Reading a nanobody interface one swap at a time

The starting design is a 120-residue nanobody that sits across the strands and neighboring loops of a DUF3168 domain-containing protein from Gemella. None of these binders has been made or tested, and every structure and outcome is computed.

Target: MNNILTTVYEALTDLGIPVAYFNFDKTEEIQAPFIIFRNTKKIVSADSDIYCYKHEFNIELYYHGGDDELAENFRETLYGIKKVVNYEQTPLEGVVLLRATFDLLEEKGETNEQ

Starting nanobody: QVQLVESGGGLVQAGGSLRLSCAASGSFKFISAMGWYRQAPGKQREVVATSFHDGDTEYADSVKGRFTISRDNDKNTVDLQMNNLKPEDTADYYCRANALNRDGILRSYWGQGTQVTVSS

Predicted structure:
Amino acid sequence: MNNILTTVYEALTDLGIPVAYFNFDKTEEIQAPFIIFRNTKKIVSADSDIYCYKHEFNIELYYHGGDDELAENFRETLYGIKKVVNYEQTPLEGVVLLRATFDLLEEKGETNEQ
Amino acid sequence: QVQLVESGGGLVQAGGSLRLSCAASGSFKFISAMGWYRQAPGKQREVVATSFHDGDTEYADSVKGRFTISRDNDKNTVDLQMNNLKPEDTADYYCRANALNRDGILRSYWGQGTQVTVSS
């Protein structure tokens, strides 16, 4: 069984920095660089039938300014998942937030993995 | 340091409304999420609603349709509009924020809480 969320998580962990699905309840501190991600799952329907599921991902890399290699590796990692990814950078006084957004489609039924 | 100050709690009859407000101040670069927790006597603290910096929101099932969270990123405030209040909503309500400090550390901060009492 393929889990889109697990696939994205595992790819991000290959970057070698902390990766967390957003957990507002955690009290632990996280030092940059780190990745926090979350998703929403939406139903795509036609004529009252469920056609597929759309997973909208919001993936946030917080990294120290000047670490261009990490930022490039992050982009290459996501390119391996989805060819078209929207990126937005926000400078935060020595830390940079690089936000990636994209969607992935999941066909109805657990056996449609490719 | 980040300080969170809540306001707007009080006593209200069932079916009534209250608006809670939380203001964040202090030394931080960015607040990634703000939200509300509550704790009733003898119960575990639970999340009520979360507002993310990008505009997304999440609600506990027990409050969906009755509570509305809103965030003002310019003022660093988060409000919780509570409508159709029930005795089960009686609790201490706590503001929580995840904020990136000047050292590049994302930390969680808690307010002191504000009491909401819903009488039948």
């Amino acid at each position: 069984m393929n889990n889109i969320l697990t696939t994205v998580y595992e790819a991000l962990t290959d970057l070698g920095i902390p990766v967390a699905y957003f957990n507002f309840d955690k009290t632990e501190e996280i030092q940059a660089p780190f990745i926090i991600f979350r998703n929403t799952k939406k139903i795509v329907s036609a004529d009252s039938d469920i056609y597929c599921y759309k997973h909208e991902f919001n993936i946030e890399l917080y990294y120290h300014g000047g670490d261009d290699e990490l930022a490039e590796n992050f982009r290459e990692t996501l390119y391996g998942i989805k060819k078209v990814v929207n990126y937005e950078q926000t400078p935060l006084e020595g830390v940079v937030l690089l936000r990636a957004t994209f969607d992935l489609l999941e066909e109805k039924g657990e056996t449609n993995e490719q | 340091q980040v300080q969170l100050v809540e306001s707007g709690g009080g006593l209200v009859q069932a079916g009534g409304s209250l608006r809670l407000s939380c203001a964040a101040s202090g030394s931080f670069k960015f607040i990634s999420a703000m939200g509300w927790y509550r704790q009733a006597p003898g119960k575990q603290r639970e999340v009520v609603a979360t507002s993310f910096h990008d505009g997304d929101t999440e609600y506990a099932d027990s409050v969906k349709g009755r509570f509305t969270i809103s965030r003002d990123n310019d003022k660093n405030t988060v409000d919780l509009q509570m409508n159709n209040l029930k005795p089960e909503d009686t609790a201490d309500y706590y503001c929580r924020a995840n904020a990136l400090n000047r050292d590049g550390i994302l930390r969680s901060y808690w307010g002191q809480g504000t009491q909401v009492t819903v009488s039948s």

Numbering runs sequentially along each chain, with no antibody scheme. The nanobody's Ala33, Tyr37 and Thr50 gather around target Phe24, while its CDR2 loop pairs aspartates with target Arg38. CDR3 hydrogen-bonds along target residues 30 to 32 and rests Leu100 and Leu106 on target Phe34. Each mutant is compared with the incumbent, the best design so far.

Does isoleucine in place of Leu106 damage binding? Prediction: it does; binding suffers. Leucine leans on target Phe34 and bonds backbone to backbone with target Ile30. The mutant has no reliable modelled placement, so its contacts are unknown.

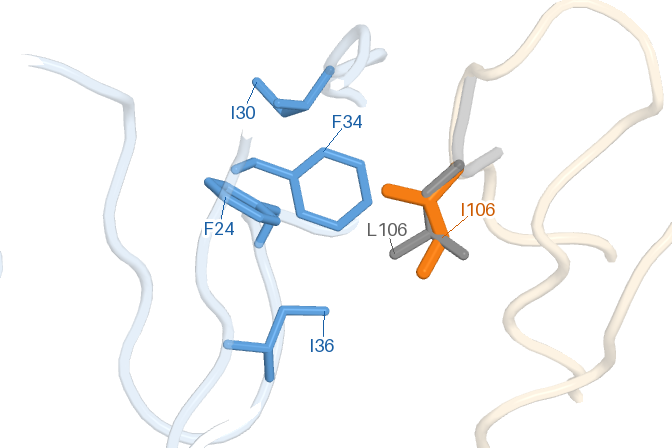
Isoleucine (orange) in place of Leu106 (gray), with target Phe24, Ile30, Phe34 and Ile36 in blue. Throughout, dashed lines are the polar contacts of just the one model drawn; a bond that most other predictions lack is treated as absent in the text.

How does phenylalanine in place of Ala33 change binding? Prediction: it erodes binding. Alanine's methyl group fits against target Phe22 and Phe24. A ring may be too bulky there, though the mutant's position is too uncertain to tell.

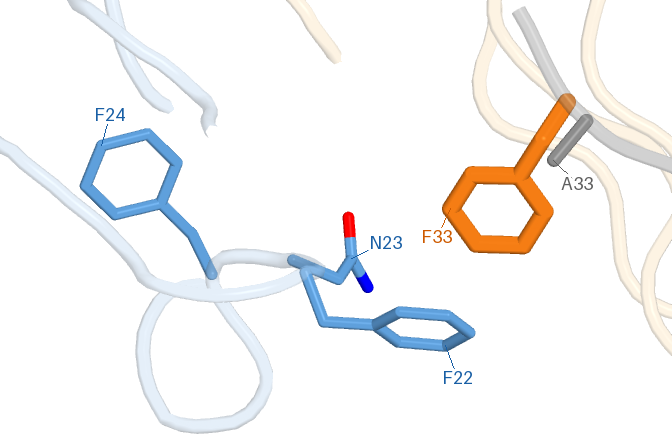
Phenylalanine in place of Ala33, beside target Phe22, Asn23 and Phe24.

True or false: glutamate in place of Leu100 loosens the incumbent's hold? Prediction: true, it binds less tightly. Leucine nestles among target Phe34, Tyr62, Leu92 and Val95. No dependable pose emerges for the mutant, but burying a charge in that greasy patch is probably costly.

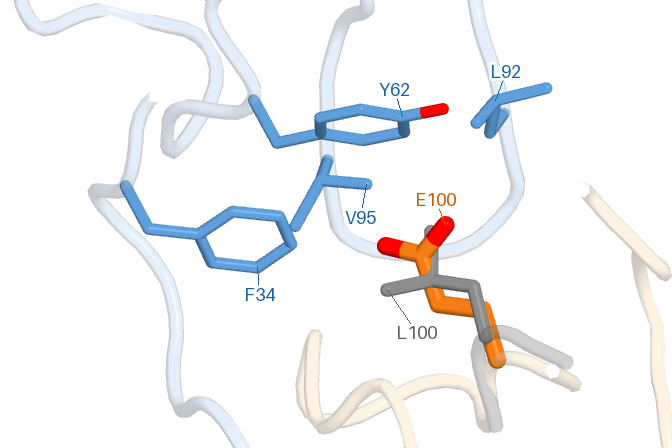
Glutamate in place of Leu100, with target Phe34, Tyr62, Leu92 and Val95.

What is the net effect of valine in place of Leu106? Prediction: a large loss in binding. Valine is shorter and branches nearer the backbone, so it may miss leucine's contact with target Phe34. How this mutant sits is unresolved.

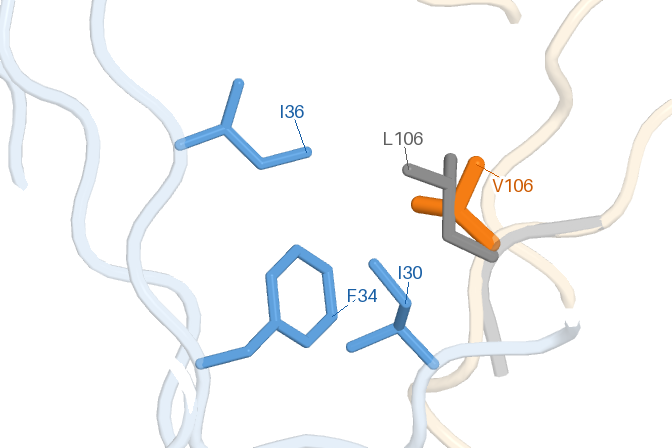
Valine in place of Leu106, laid onto the earlier design's pose, with target Ile30, Phe34 and Ile36.

If I put arginine in place of Leu106, does binding go down? Prediction: yes, it drops. A long, charged side chain seems a poor substitute for leucine against target Phe34, although there is no trustworthy structure to confirm that.

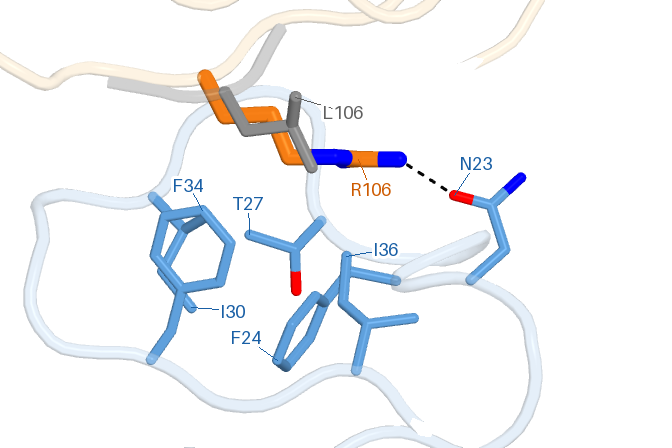
Arginine in place of Leu106, with target Phe24, Ile30, Phe34 and Ile36.

What is histidine in place of Arg107 likely to do to binding? Prediction: likely enhance it. Arginine's salt bridge to target Glu29 goes, but histidine still lies against that residue, and the nanobody's Leu106 now reaches target Ile36. The extra packing may outweigh the lost charge pair. His107 carries forward.

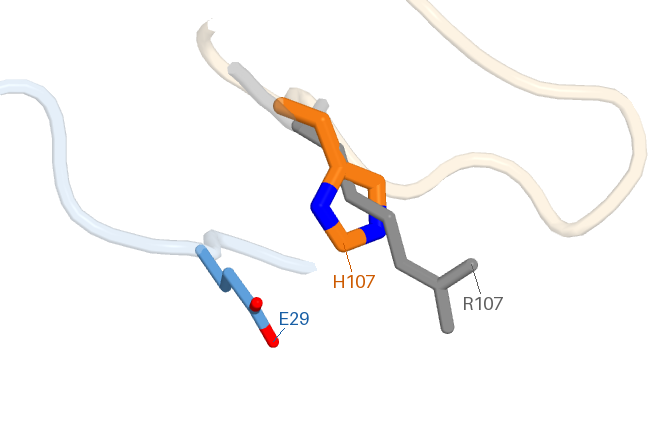
Histidine in place of Arg107, beside target Glu29.

Does threonine in place of Ala33 harm binding? Prediction: it does; binding suffers. Threonine gives up alanine's contacts with target Phe22 and Phe24 and only grazes target Asn23. The nanobody's Tyr37 also leaves target Phe24, and gains such as a salt bridge from its Arg96 to target Asp25 apparently cannot compensate.

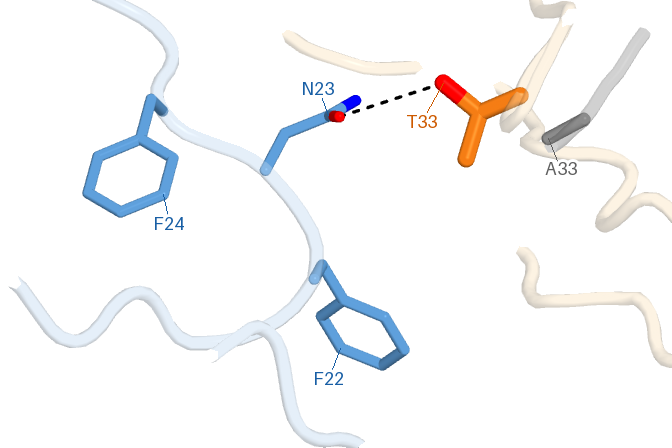
Threonine in place of Ala33, with target Phe22, Asn23 and Phe24.

How does tyrosine in place of Asp54 alter binding? Prediction: it boosts binding. In the incumbent, aspartate forms salt bridges with target Arg38 and Arg99 and a hydrogen bond to target Asn58. Tyrosine instead lies against target Leu97 and Arg99, suggesting that these strands reward a broad ring over a charge. Tyr54 stays.

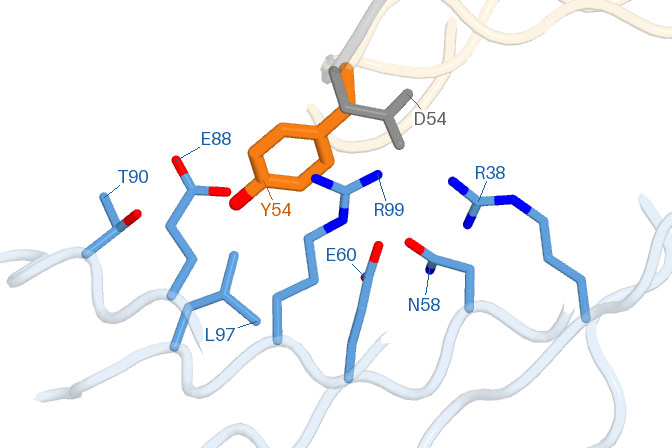
Tyrosine in place of Asp54, with target Arg38, Asn58, Glu60, Leu97 and Arg99.

True or false: tyrosine in place of Ser32 weakens binding? Prediction: false; it binds more tightly. Serine merely brushes target Tyr62, whereas tyrosine presses against target Ile36 and Arg38 and hydrogen-bonds to that arginine and the backbone of target Phe22. The nanobody's His53 also gains bonds to target Glu60 and Tyr62, though its Phe30 and Ala33 lose packing. The ring seems to fill unused space, and Tyr32 joins the incumbent.

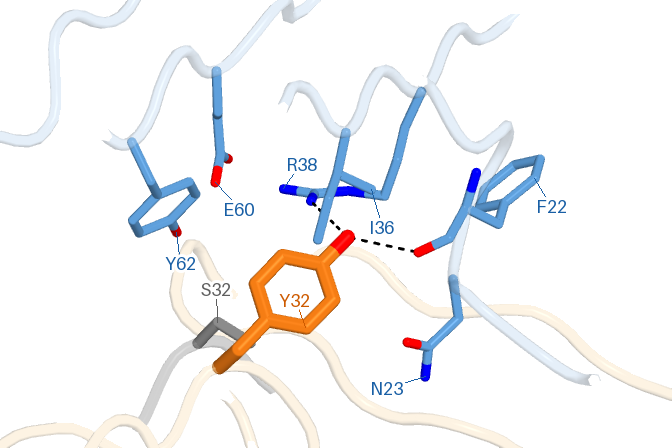
Tyrosine in place of Ser32, with target Phe22, Ile36, Arg38, Glu60 and Tyr62.

On this incumbent, what is the net effect of isoleucine in place of Leu106? Prediction: a large loss in binding. Both residues touch target Ile30 and Phe34 and make the same backbone bond, so local contacts don't explain it. The hydrogen bonds that the nanobody's Tyr32 and His53 lose farther away may contribute.

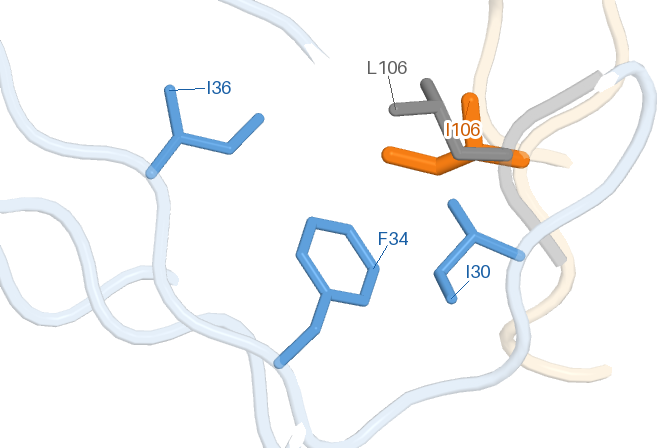
Isoleucine in place of Leu106, beside target Ile30, Phe34 and Ile36.

If I introduce asparagine in place of Leu106, does binding fall? Prediction: yes, it drops. Asparagine keeps the backbone bond and the contacts with target Ile30 and Phe34, but its polar amide probably suits these oily neighbors less well. The nanobody's Tyr32 also loses its hydrogen bonds.

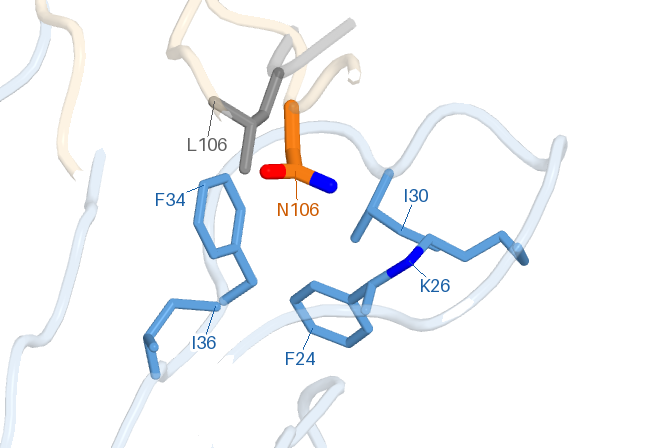
Asparagine in place of Leu106, with target Phe24, Ile30, Phe34 and Ile36.

What is leucine in place of Arg96 likely to do to binding? Prediction: likely diminish it sharply. A salt bridge with target Asp25 gives way to simple packing against target Phe24 and Asp25, and the nanobody's His53 parts from target Glu60. The acidic loop residue appears to prefer a positive partner to a hydrocarbon.

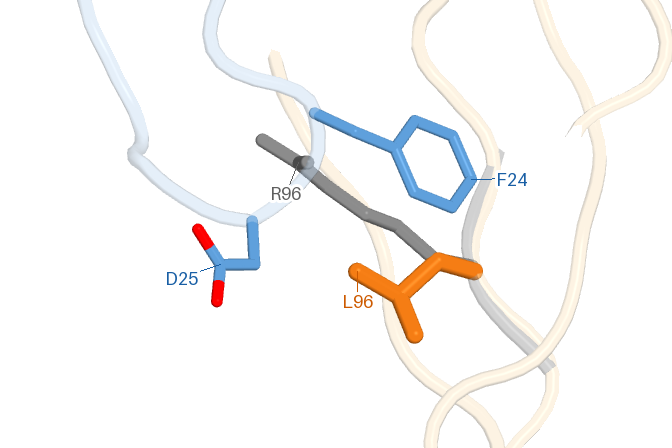
Leucine in place of Arg96, with the old binder laid onto the new pose, beside target Phe24 and Asp25.

Does arginine in place of Gly104 damage binding? Prediction: it does; binding suffers badly. Arginine retains glycine's backbone bond to target Ala32, hydrogen-bonds to target His64 and touches target Val95. Elsewhere, the nanobody's Leu100 leaves target Leu92 and its Trp110 loses a bond to target Glu28. This mixed picture hardly explains so large a drop.

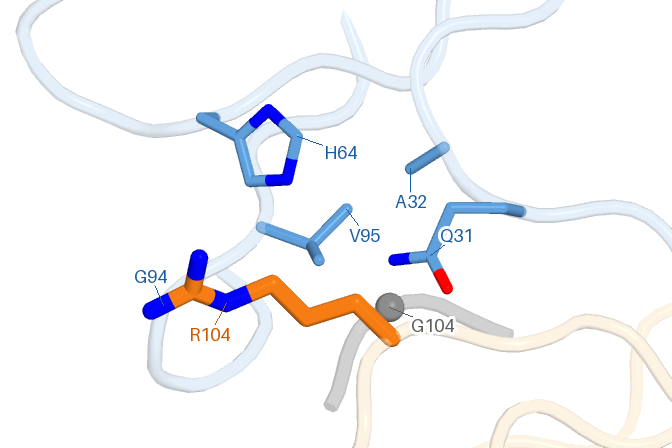
Arginine in place of Gly104, with target Gln31, Ala32, His64 and Val95.

How does aspartate in place of Gly104 change binding? Prediction: it boosts binding. Aspartate also keeps the backbone bond to target Ala32, adding a hydrogen bond to target His64 and contact with target Val95. Since arginine reaches the same partners, the advantage may lie in smaller size or negative charge. Meanwhile, the nanobody's Tyr32 trades hydrogen bonds for packing against target Phe22 and Glu60. Asp104 carries forward.

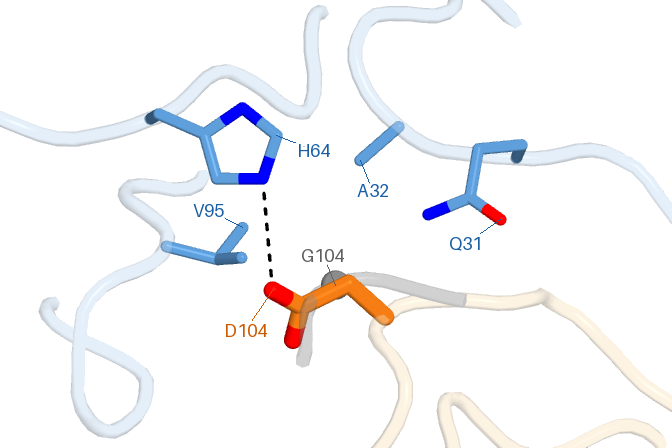
Aspartate in place of Gly104, with target Gln31, Ala32, His64 and Val95.

True or false: with Asp104 present, isoleucine in place of Leu106 weakens binding? Prediction: true, it binds less tightly. The backbone bond and contact with target Phe34 survive, but the side chain exchanges target Ile36 for target Phe24 and Ile30. The nanobody's Ala33 and Tyr37 lose their hold on target Phe24, hinting that the altered branching disturbs the wider fit.

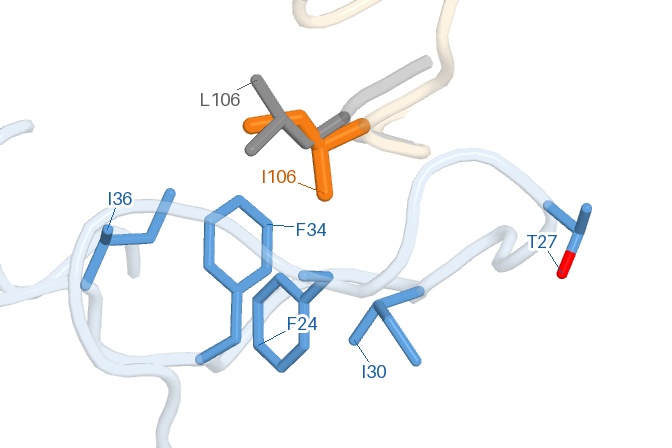
Isoleucine in place of Leu106, with target Phe24, Thr27, Ile30, Phe34 and Ile36.

What is the net effect of aspartate back in place of Tyr54? Prediction: a net loss in binding. Tyrosine's packing against target Asn58 and Arg99 is replaced by a hydrogen bond to that asparagine and salt bridges with target Arg38 and Arg99. The aspartate also sits near target Glu60, where repulsion may offset those attractions.

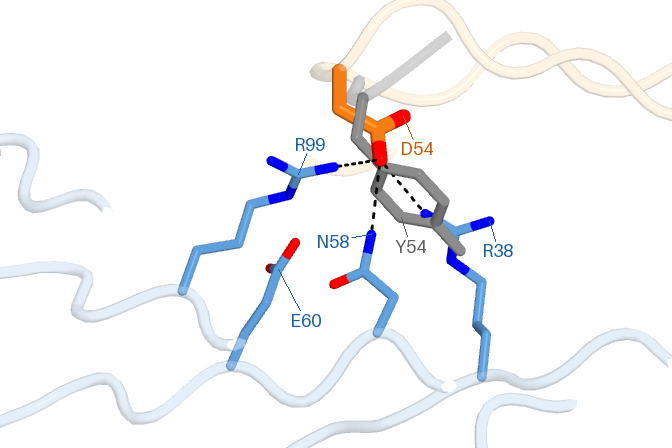
Aspartate in place of Tyr54, with target Arg38, Asn58, Glu60 and Arg99.

If I try valine in place of Ala33, does binding go down? Prediction: yes, it drops steeply. Like threonine, valine loses target Phe22 and Phe24 and only skims target Asn23, while the nanobody's Tyr37 and Thr50 come away from target Phe24. Polar and oily replacements both fare worse, which points to size as the problem.

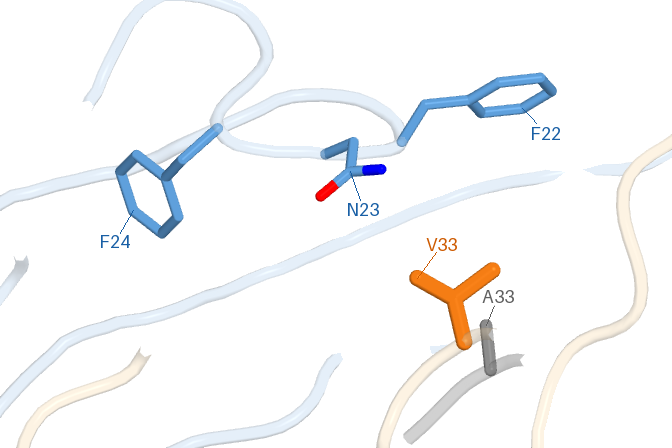
Valine in place of Ala33, beside target Phe22, Asn23 and Phe24.

What is threonine in place of Leu100 likely to do to binding? Prediction: likely diminish it greatly. The incumbent's leucine covers target Phe34 and Val95. The mutant cannot be placed with confidence, but a shorter, more polar side chain would plausibly cover them poorly.

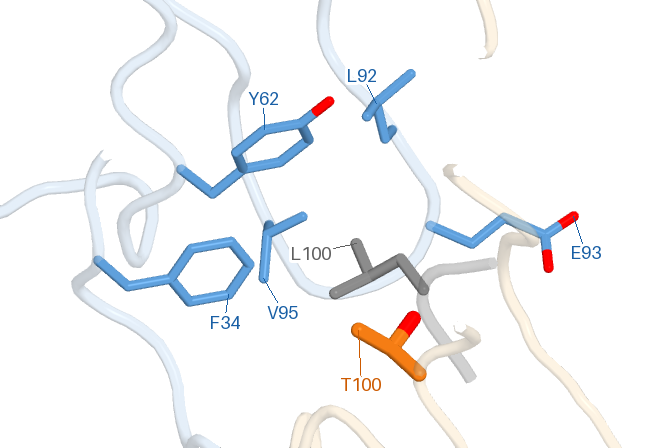
Threonine in place of Leu100, with target Phe34, Tyr62, Leu92 and Val95.

The best design overall carries Tyr32, Tyr54, Asp104 and His107. It is predicted to bind far better than the start, and its interface is modelled with confidence.

Final nanobody: QVQLVESGGGLVQAGGSLRLSCAASGSFKFIYAMGWYRQAPGKQREVVATSFHYGDTEYADSVKGRFTISRDNDKNTVDLQMNNLKPEDTADYYCRANALNRDDILHSYWGQGTQVTVSS

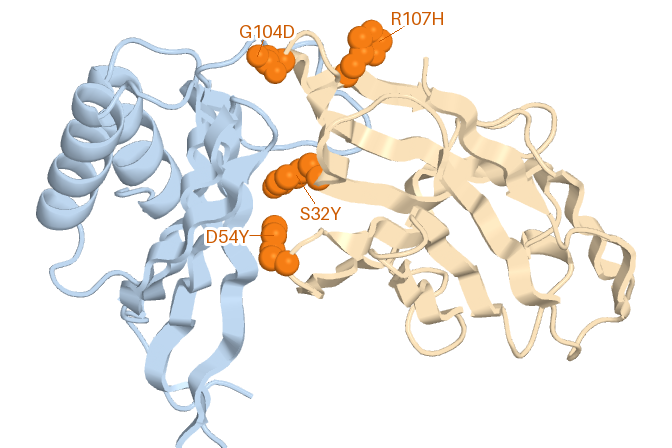
The whole final complex, with the target pale blue, the binder pale orange and the side chains that differ from the start as orange spheres.

The predictions favor a binder that lays its CDR3 backbone along target residues 30 to 32 and keeps leucines at 100 and 106 over the target's Phe34, Ile36 and Val95. Nearby, they favor aspartate at 104 facing target His64 and histidine at 107 against target Glu29. Tyrosines at 32 and 54 suit the target's strands, while its loop from Phe22 to Asp25 calls for a small alanine at binder position 33 and an arginine at 96.

They argue against extra bulk at 33, polar side chains at 100 or 106, aspartate at 54, leucine at 96 and arginine at 104. Even isoleucine and valine are poor stand-ins for Leu106. On this target, a well-fitting shape often seems to matter more than another salt bridge.